Mutations in a minibinder designed against a bacterial DUF433 domain-containing protein

Target sequence: MEQTRTNQADADSNVATKYAYITRQSGVRGGNPIVVGTRIGVHDVIGLLQNGETVDTIVIQSFPGLTRAQVYECLAYYEDNRGEIDLLVARQMSSGETS

Starting sequence of the 91-residue minibinder: LDYRFKKKTLKEVSESVFNGTRYQIGNSTFVLSEDGKYLRVNDIIYDLSQKSDLDLDDPDGVLLYVRDENGNRYIVQIRKKPIVMIRRLKR

Backbone model:
């Protein structure tokens, strides 16, 4: 059954219906994608992976509250939303630059 | 938008607040201030308290990307007060 067109449904359907562990929460990490039940951003996880961590080192040491499934879903979210997450990683990585 | 940490001088932040554990990676020394608000990397002092998207009390910890004076980049993880990880980035 096709849903009647609404602006609300189109804007939010991807995150709410596609990912079990990825959400946005007002007041948490600026509203950016996080792992549900945490303040850990998808971009935190992607940044660690891009900088030499593995799924194992993330769940054992860096973020021991995450499961492997949650980390893999961060990767899945990233593949679907590269532009959004690349920007967030770049912003976070630029924080140490000199003026 | 400027996403950089604000930086402080030793006149603004007394050197005595950097009296905790010192971590050494290569030629760079890392020290968190006793109140957790400042991270010193050699002579660079990053003010961690001025970014609204950092919660220094987050039990999951916070990730910081910082540089030394030679431009080498590092990930520093702080979980509450202690630094729990520092890794030098490859570029």
């Amino acid at each position: 059954m096709e849903q009647t067109r609404t602006n609300q449904a189109d804007a939010d359907s991807n995150v709410a219906t596609k990912y079990a562990y990825i959400t946005r929460q007002s007041g948490v990490r600026g509203g950016n994608p996080i792992v549900v039940g945490t303040r850990i951003g998808v971009h935190d996880v992607i940044g660690l992976l891009q900088n030499g961590e593995t799924v194992d080192t993330i769940v054992i040491q860096s973020f021991p509250g995450l499961t492997r499934a949650q980390v893999y879903e961060c990767l899945a979210y990233y593949e679907d939303n590269r532009g959004e997450i690349d920007l967030l990683v770049a912003r976070q990585m630029s924080s140490g630059e000199t003026s | 938008l400027d996403y950089r940490f604000k930086k402080k001088t030793l006149k603004e932040v007394s050197e005595s607040v950097f009296n905790g554990t010192r971590y050494q990676i290569g030629n760079s020394t890392f020290v968190l201030s006793e109140d957790g608000k400042y991270l010193r990397v050699n002579d660079i002092i990053y003010d961690l308290s001025q970014k609204s998207d950092l919660d220094l009390d987050d039990p999951d910890g916070v990730l910081l990307y910082v540089r030394d004076e030679n431009g080498n980049r590092y990930i520093v993880q702080i979980r509450k007060k202690p630094i729990v990880m520092i890794r030098r980035l490859k570029r």

The site combines the target's C-terminal stretch, from Arg91 to Ser99, with a surface that includes hydrophobic Ile40, Leu48 and Phe63, charged Arg39, Asp44 and Glu53, and polar Asn51 and Ser62. The binder meets it with loops and β-strands. All structures and all gains, losses and neutral effects described here are computational estimates, not measurements. Each candidate is built from and compared with the baseline, the best design up to that point.

Candidate 1 combines phenylalanine 5 to threonine, aspartate 53 to glutamate and valine 66 to leucine, which together are predicted to hinder binding greatly. The binder's Phe5 lies against target Ser95 and shares a backbone hydrogen bond with it, whereas Thr5 holds no contact. Neighbouring Arg4 also loses target Glu97, Thr98 and Ser99. Binder positions 53 and 66 have only marginal contacts to begin with, so position 5 is the likeliest cause, though it is not isolated here.

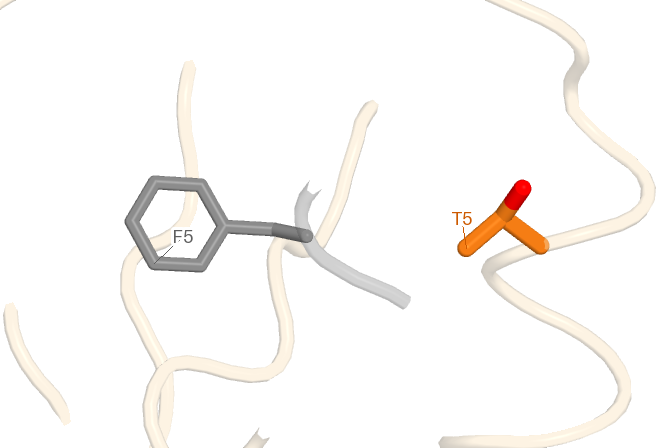
Phenylalanine 5 to threonine, with the old binder laid onto the new pose and no target residue near enough to draw; close-ups show old side chains in gray, new ones in orange and target residues in blue. Only one of the repeated predictions is pictured each time, with dashes for its possible hydrogen bonds; only those that persist from model to model count as bonds in the text.

With phenylalanine 5 to serine alone, candidate 2 is predicted to bind much less tightly. Both contacts with target Ser95 disappear, and the binder's Tyr3 and Arg4 lose some of theirs. Serine has the same backbone groups as phenylalanine, so the ring probably holds the loop where its backbone can pair with the target.

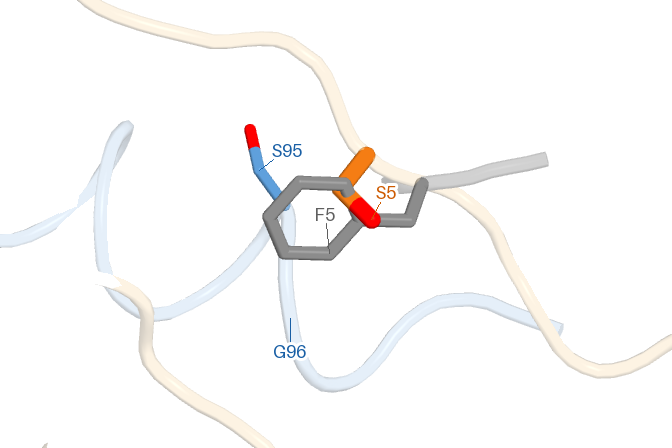
Phenylalanine 5 to serine, with target Ser95 and Gly96.

The computed change in binding for candidate 3, aspartate 55 to tyrosine, is a large decrease. The binder's loop residue Asp55 forms a salt bridge with target Arg39, while uncharged Tyr55 finds no lasting partner. Contacts of binder Tyr3 and Arg4 also fall away, suggesting that this charge pair helps position the whole binder.

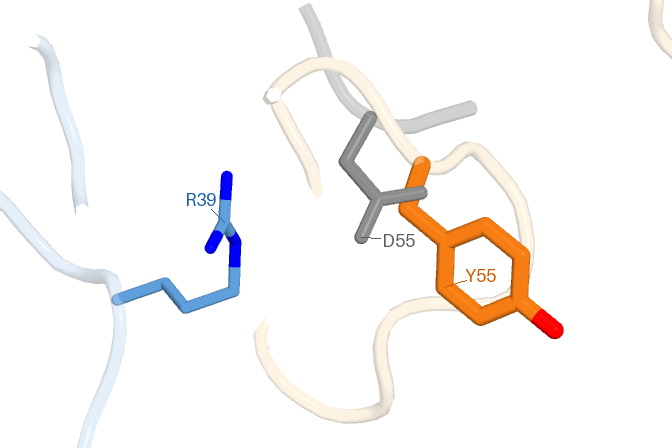
Aspartate 55 to tyrosine, with target Arg39.

When tyrosine 3 to phenylalanine, leucine 63 to lysine and leucine 89 to glycine are made in candidate 4, predicted recognition of the target deteriorates sharply. The complex cannot be modelled reliably, so the new contacts are unknown. In the baseline, the binder's Tyr3 hydrogen-bonds to target Arg91, its Leu63 nestles against target Asp44, Leu48 and Phe63, and its Leu89 meets target Asn51. Losing a hydroxyl, putting a charge in a largely hydrophobic patch and removing a side chain could each contribute.

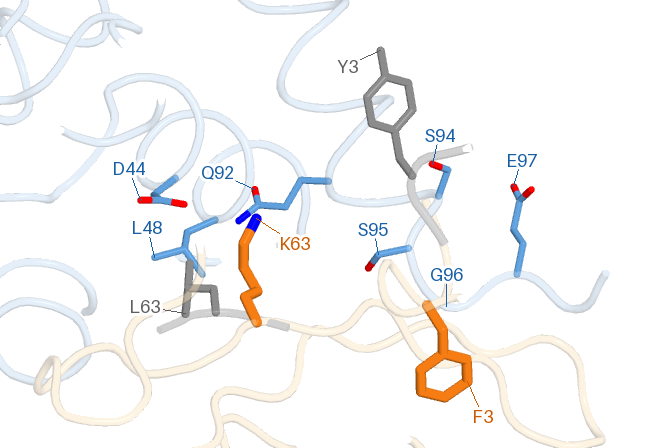
Leucine 63 to lysine and tyrosine 3 to phenylalanine, laid onto the earlier pose, with target residues including Asp44, Leu48 and Gln92.

In candidate 5, with leucine 1 to glutamine, aspartate 60 to asparagine and leucine 89 to asparagine, the modelled association is stronger than in the baseline. Binder position 1 makes no lasting contact either way, Asn60 keeps the contact with target Ile40, and Asn89 only grazes target Asn51 and Met93. Elsewhere, binder Asp53 gains a backbone hydrogen bond to target Arg39, Asp55 settles against that arginine, and Arg87 reaches target Leu48. A neutral amide may suit hydrophobic Ile40 better than a carboxylate, but no mutation can be credited individually. All three are carried into the new baseline.

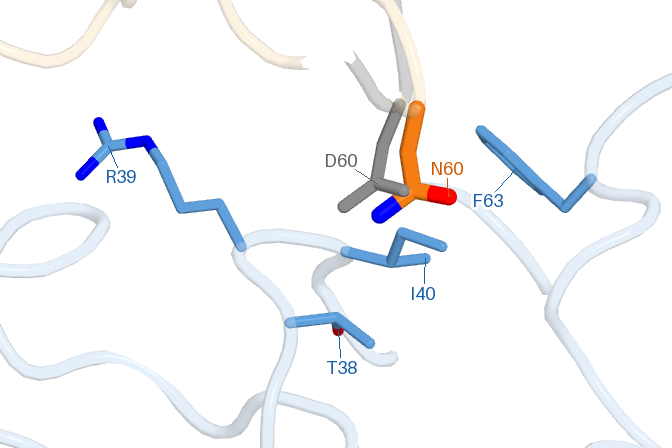
Aspartate 60 to asparagine, with target Thr38, Arg39, Ile40 and Phe63.

For candidate 6, isoleucine 75 to valine is predicted to be roughly binding-neutral. From its strand, the binder's Ile75 touches target Leu48 and Asn51, while the shorter valine just brushes Asn51. Binder Arg87 also loses Leu48. These contacts seem to contribute little, and the baseline keeps isoleucine.

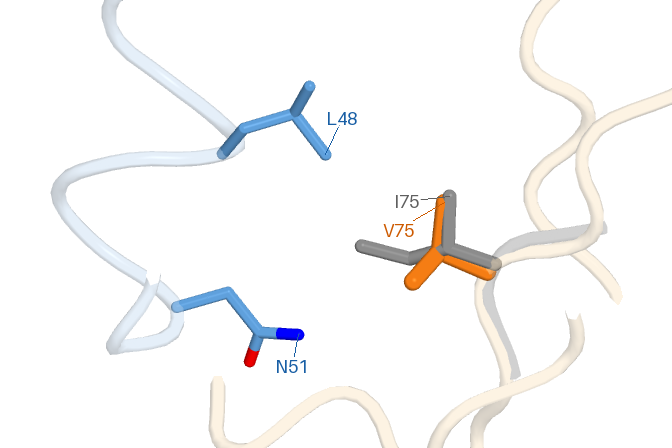
Isoleucine 75 to valine, with target Leu48 and Asn51.

With arginine 4 to glutamine, candidate 7 is expected to bind far less tightly. The binder's Arg4 lies along target Glu97 and Ser99, whereas Gln4 rests against Ser95. Binder Tyr3, Lys7 and Arg67 also lose contacts with the C-terminal stretch. A long, positive side chain plausibly suits this acidic tail and helps keep it in place.

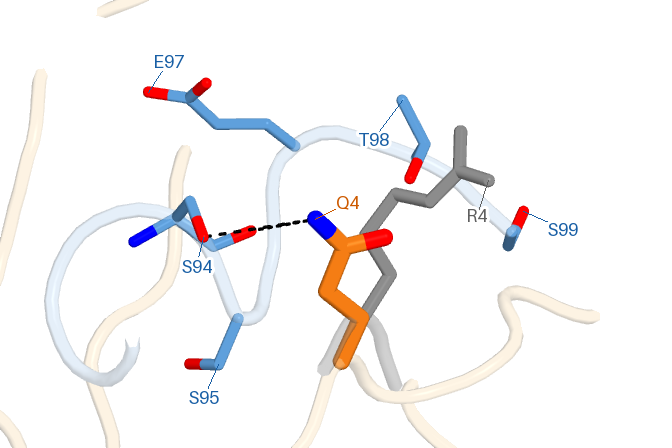
Arginine 4 to glutamine, with target Ser95, Glu97, Thr98 and Ser99.

For candidate 8, glutamine 77 to arginine, the estimated effect on binding is a large loss. The binder's Gln77, on a strand, hydrogen-bonds to the backbone of target Ser62. Arg77 still bonds to that serine and adds a salt bridge with target Glu53. However, binder Arg87 loses its own bridge to Glu53 and its contact with Leu48, and binder Arg79 loses its bond to Ser62. The new arginine appears to compete with neighbours that already serve these partners.

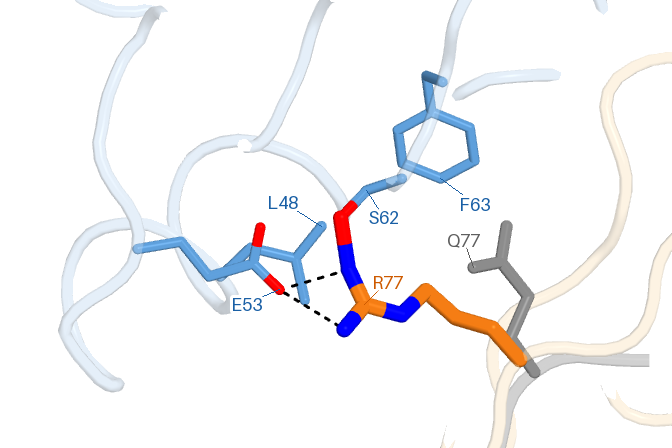
Glutamine 77 to arginine, with target Leu48, Glu53, Ser62 and Phe63.

When leucine 63 to tyrosine is made in candidate 9, modelled recognition worsens greatly. No dependable arrangement of the complex emerges. The binder's leucine fits against target Asp44, Leu48 and Phe63, and a larger, rigid ring with a polar tip probably does not. The lysine at this position may likewise have contributed to the result for candidate 4.

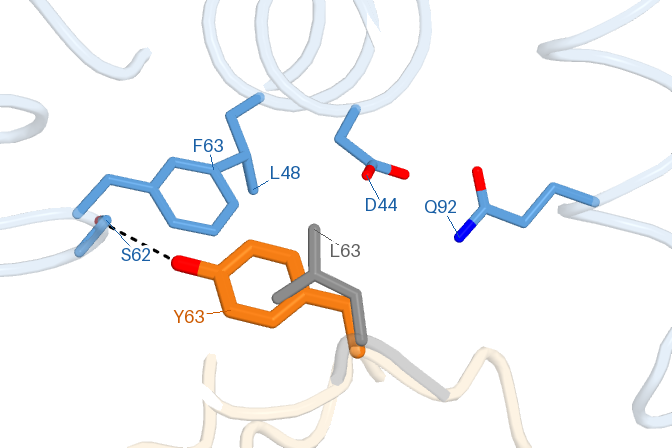
Leucine 63 to tyrosine, with target Asp44, Leu48, Phe63 and Gln92.

In candidate 10, with leucine 54 to lysine, tyrosine 65 to phenylalanine and methionine 85 to lysine, the predicted interaction is much weaker than in the baseline. The binder's Phe65 still lies against target Gln92 and Met93 but lacks the hydrogen bonds that the backbone of Tyr65 makes with Ser95 and Gly96. Binder Lys54 brings a like charge to the edge of target Arg39, which loses its bond to binder Asp53. Binder Lys85 keeps the methionine's contact with target Gln61, adding a hydrogen bond there and a salt bridge to Glu53. These gains evidently fail to offset the losses, whose source is not isolated.

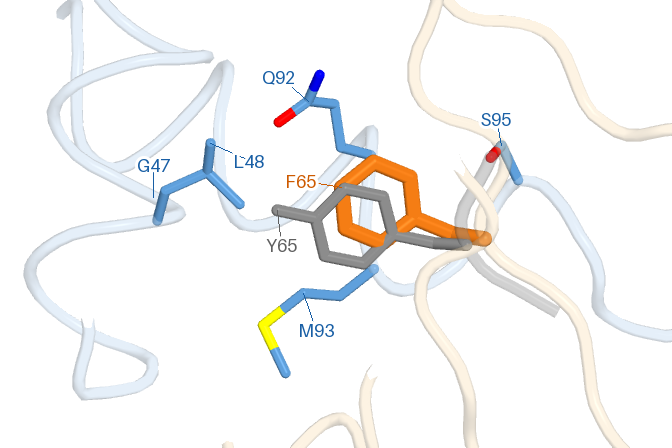
Tyrosine 65 to phenylalanine, with target Leu48, Gln92, Met93 and Ser95.

Candidate 11 combines arginine 4 to serine, asparagine 60 to aspartate and methionine 85 to aspartate, which together are predicted to hinder binding. The binder's Ser4 only skims the target tail that arginine lies along. Its Asp85 gives up target Gln61 and sits near the like charge of target Glu53. Its Asp60 keeps target Ile40 and gains a hydrogen bond to the Arg39 backbone. Either of the first two effects could explain the decline.

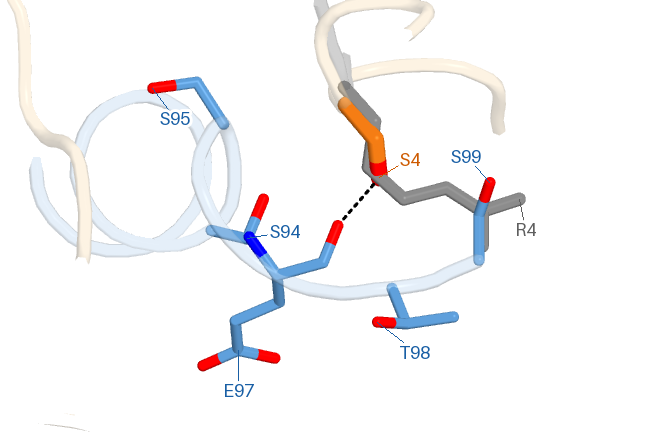
Arginine 4 to serine, with target Ser94, Ser95, Glu97 and Ser99.

With tyrosine 46 to leucine, candidate 12 is modelled as binding less tightly. The binder's Tyr46 extends from a strand to touch target Gly96 and hydrogen-bond to its backbone. Leucine is shorter, has no hydroxyl and makes neither contact. Binder Lys7 also trades its bond to the target's Glu97 backbone for a contact with Thr98. Glycine offers little but backbone, which likely favors a partner able to hydrogen-bond.

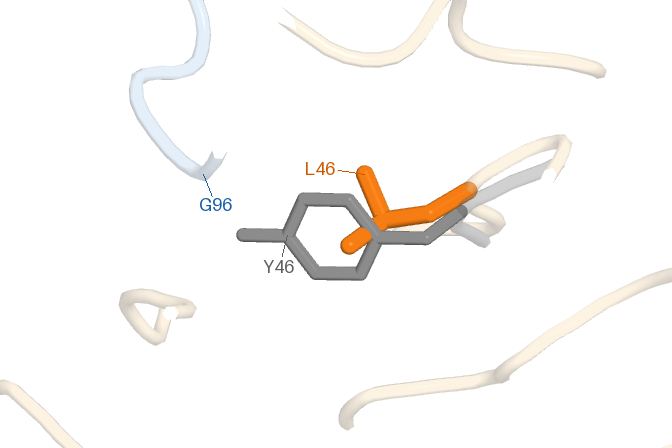
Tyrosine 46 to leucine, with target Gly96.

The computed change in binding for candidate 13, lysine 7 to arginine, is an increase. The binder's Lys7 hydrogen-bonds to the backbone of target Glu97, while Arg7 bonds to the backbone of Gly96 and also lies against Thr98. The charge is unchanged, so the gain probably comes from the broad guanidinium group, which offers more surface and more hydrogen-bond donors. Arg7 joins the baseline.

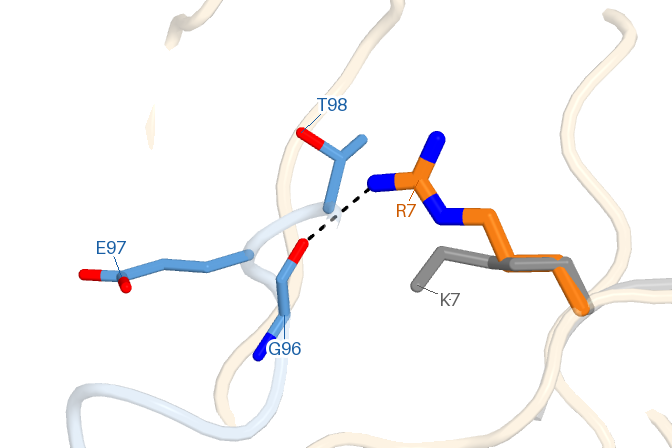
Lysine 7 to arginine, with target Gly96, Glu97 and Thr98.

When arginine 4 to histidine is made in candidate 14, recognition is expected to deteriorate steeply. In this baseline the binder's Arg4 runs along target Glu97, Thr98 and Ser99 and hydrogen-bonds to the Thr98 backbone. The shorter, mostly neutral histidine touches only Thr98 and Ser99. Binder Arg7, Tyr46 and Arg67 each lose a contact with target Gly96, suggesting that the residues around the tail depend on one another.

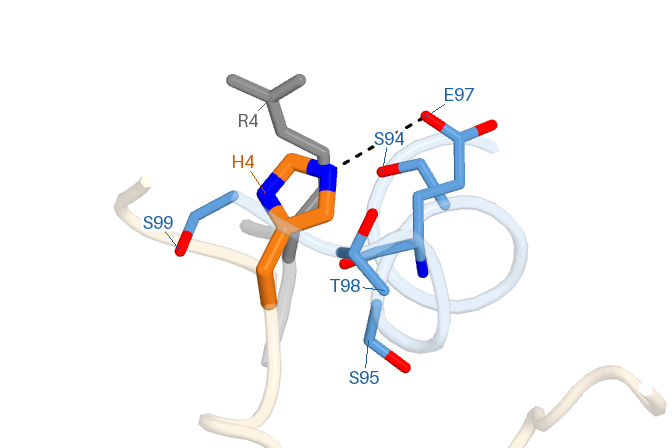
Arginine 4 to histidine, with target Ser95, Glu97, Thr98 and Ser99.

In candidate 15, phenylalanine 5 to tyrosine, the predicted association is about as strong as in the baseline. The binder's Tyr5 preserves both the side-chain contact and the backbone hydrogen bond with target Ser95. Set beside threonine and serine, this suggests that the ring matters and an added hydroxyl does not. The baseline keeps phenylalanine.

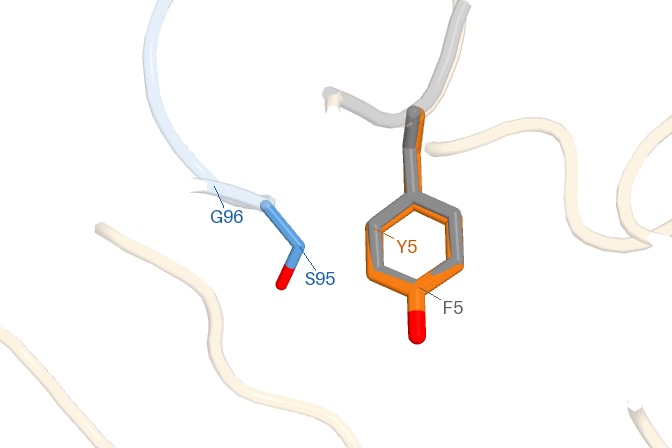
Phenylalanine 5 to tyrosine, with target Ser95 and Gly96.

For candidate 16, aspartate 2 to serine, asparagine 60 to tyrosine and lysine 90 to arginine are together predicted to hinder binding. Binder position 2 stays out of contact, Tyr60 spreads beyond target Ile40 to Thr38, Phe63 and Gly65, and Arg90 adds a hydrogen bond to the target's Asn51 backbone. Binder Arg4 gains a salt bridge to target Glu97, but Tyr3 and Arg79 lose hydrogen bonds to target Arg91 and Gln61, respectively. With so much gained, the contacts do not readily explain the decline.

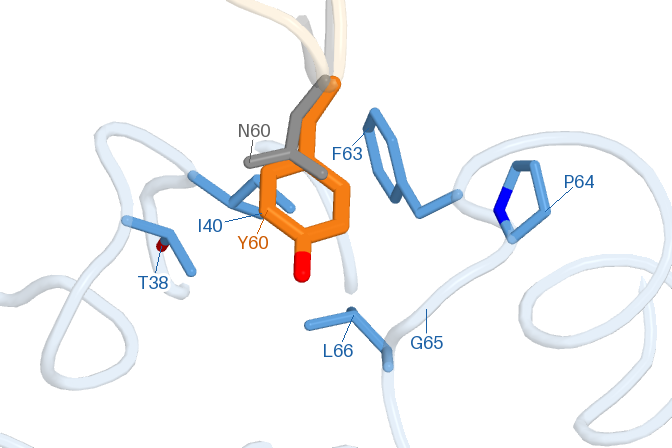
Asparagine 60 to tyrosine, with target Thr38, Ile40, Phe63 and Gly65.

With arginine 4 to serine alone, candidate 17 is predicted to bind much less tightly. The binder's Ser4 hydrogen-bonds to the backbone of target Ser94 and Glu97, and its Asp58 gains a salt bridge with target Arg39, but the arginine's extended contact along the tail is gone. As with glutamine and histidine, a polar side chain seems unable to replace arginine's length and charge.

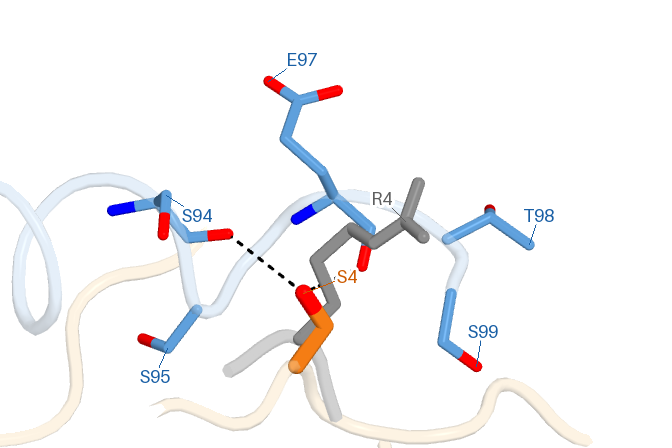
Arginine 4 to serine, with target Ser94, Glu97, Thr98 and Ser99.

The best design overall is candidate 13, which carries leucine 1 to glutamine, lysine 7 to arginine, aspartate 60 to asparagine and leucine 89 to asparagine. Its interface is modelled with confidence, and it is predicted to bind far better than the starting design.

Final sequence: QDYRFKRKTLKEVSESVFNGTRYQIGNSTFVLSEDGKYLRVNDIIYDLSQKSDLDLDDPNGVLLYVRDENGNRYIVQIRKKPIVMIRRNKR

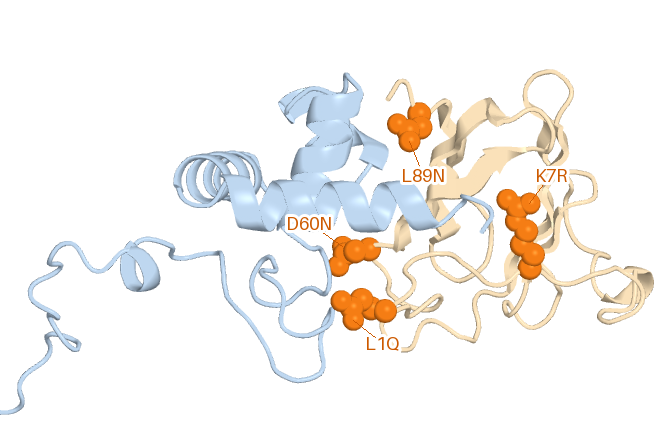
The final complex, with the target in pale blue, the binder in pale orange and side chains that differ from the start as orange spheres.

The predictions favor a binder that holds the target's C-terminal stretch from several sides. That means arginine at binder positions 4 and 7, phenylalanine or tyrosine at 5, and tyrosine at 46 to reach the backbone of target Gly96. Binder Tyr3, Tyr65 and Arg67 complete this grip, although none is tested alone. On the adjoining surface, the predictions favor binder Leu63 against target Leu48 and Phe63, Asp55 beside target Arg39, and Gln77 at target Ser62, leaving target Glu53 to binder Arg87. Asparagine at binder positions 60 and 89 is supported only as part of a group, and position 75 accepts isoleucine or valine.

The predictions disfavor shorter side chains at binder position 4, small polar ones at 5, leucine at 46, tyrosine at 55 or 63, and arginine at 77. Like charges beside target Arg39 or Glu53 are also suspect, though they are seen only in combinations. An added hydrogen bond or salt bridge is no assurance of better predicted binding, particularly when it displaces contacts that neighbouring residues already make.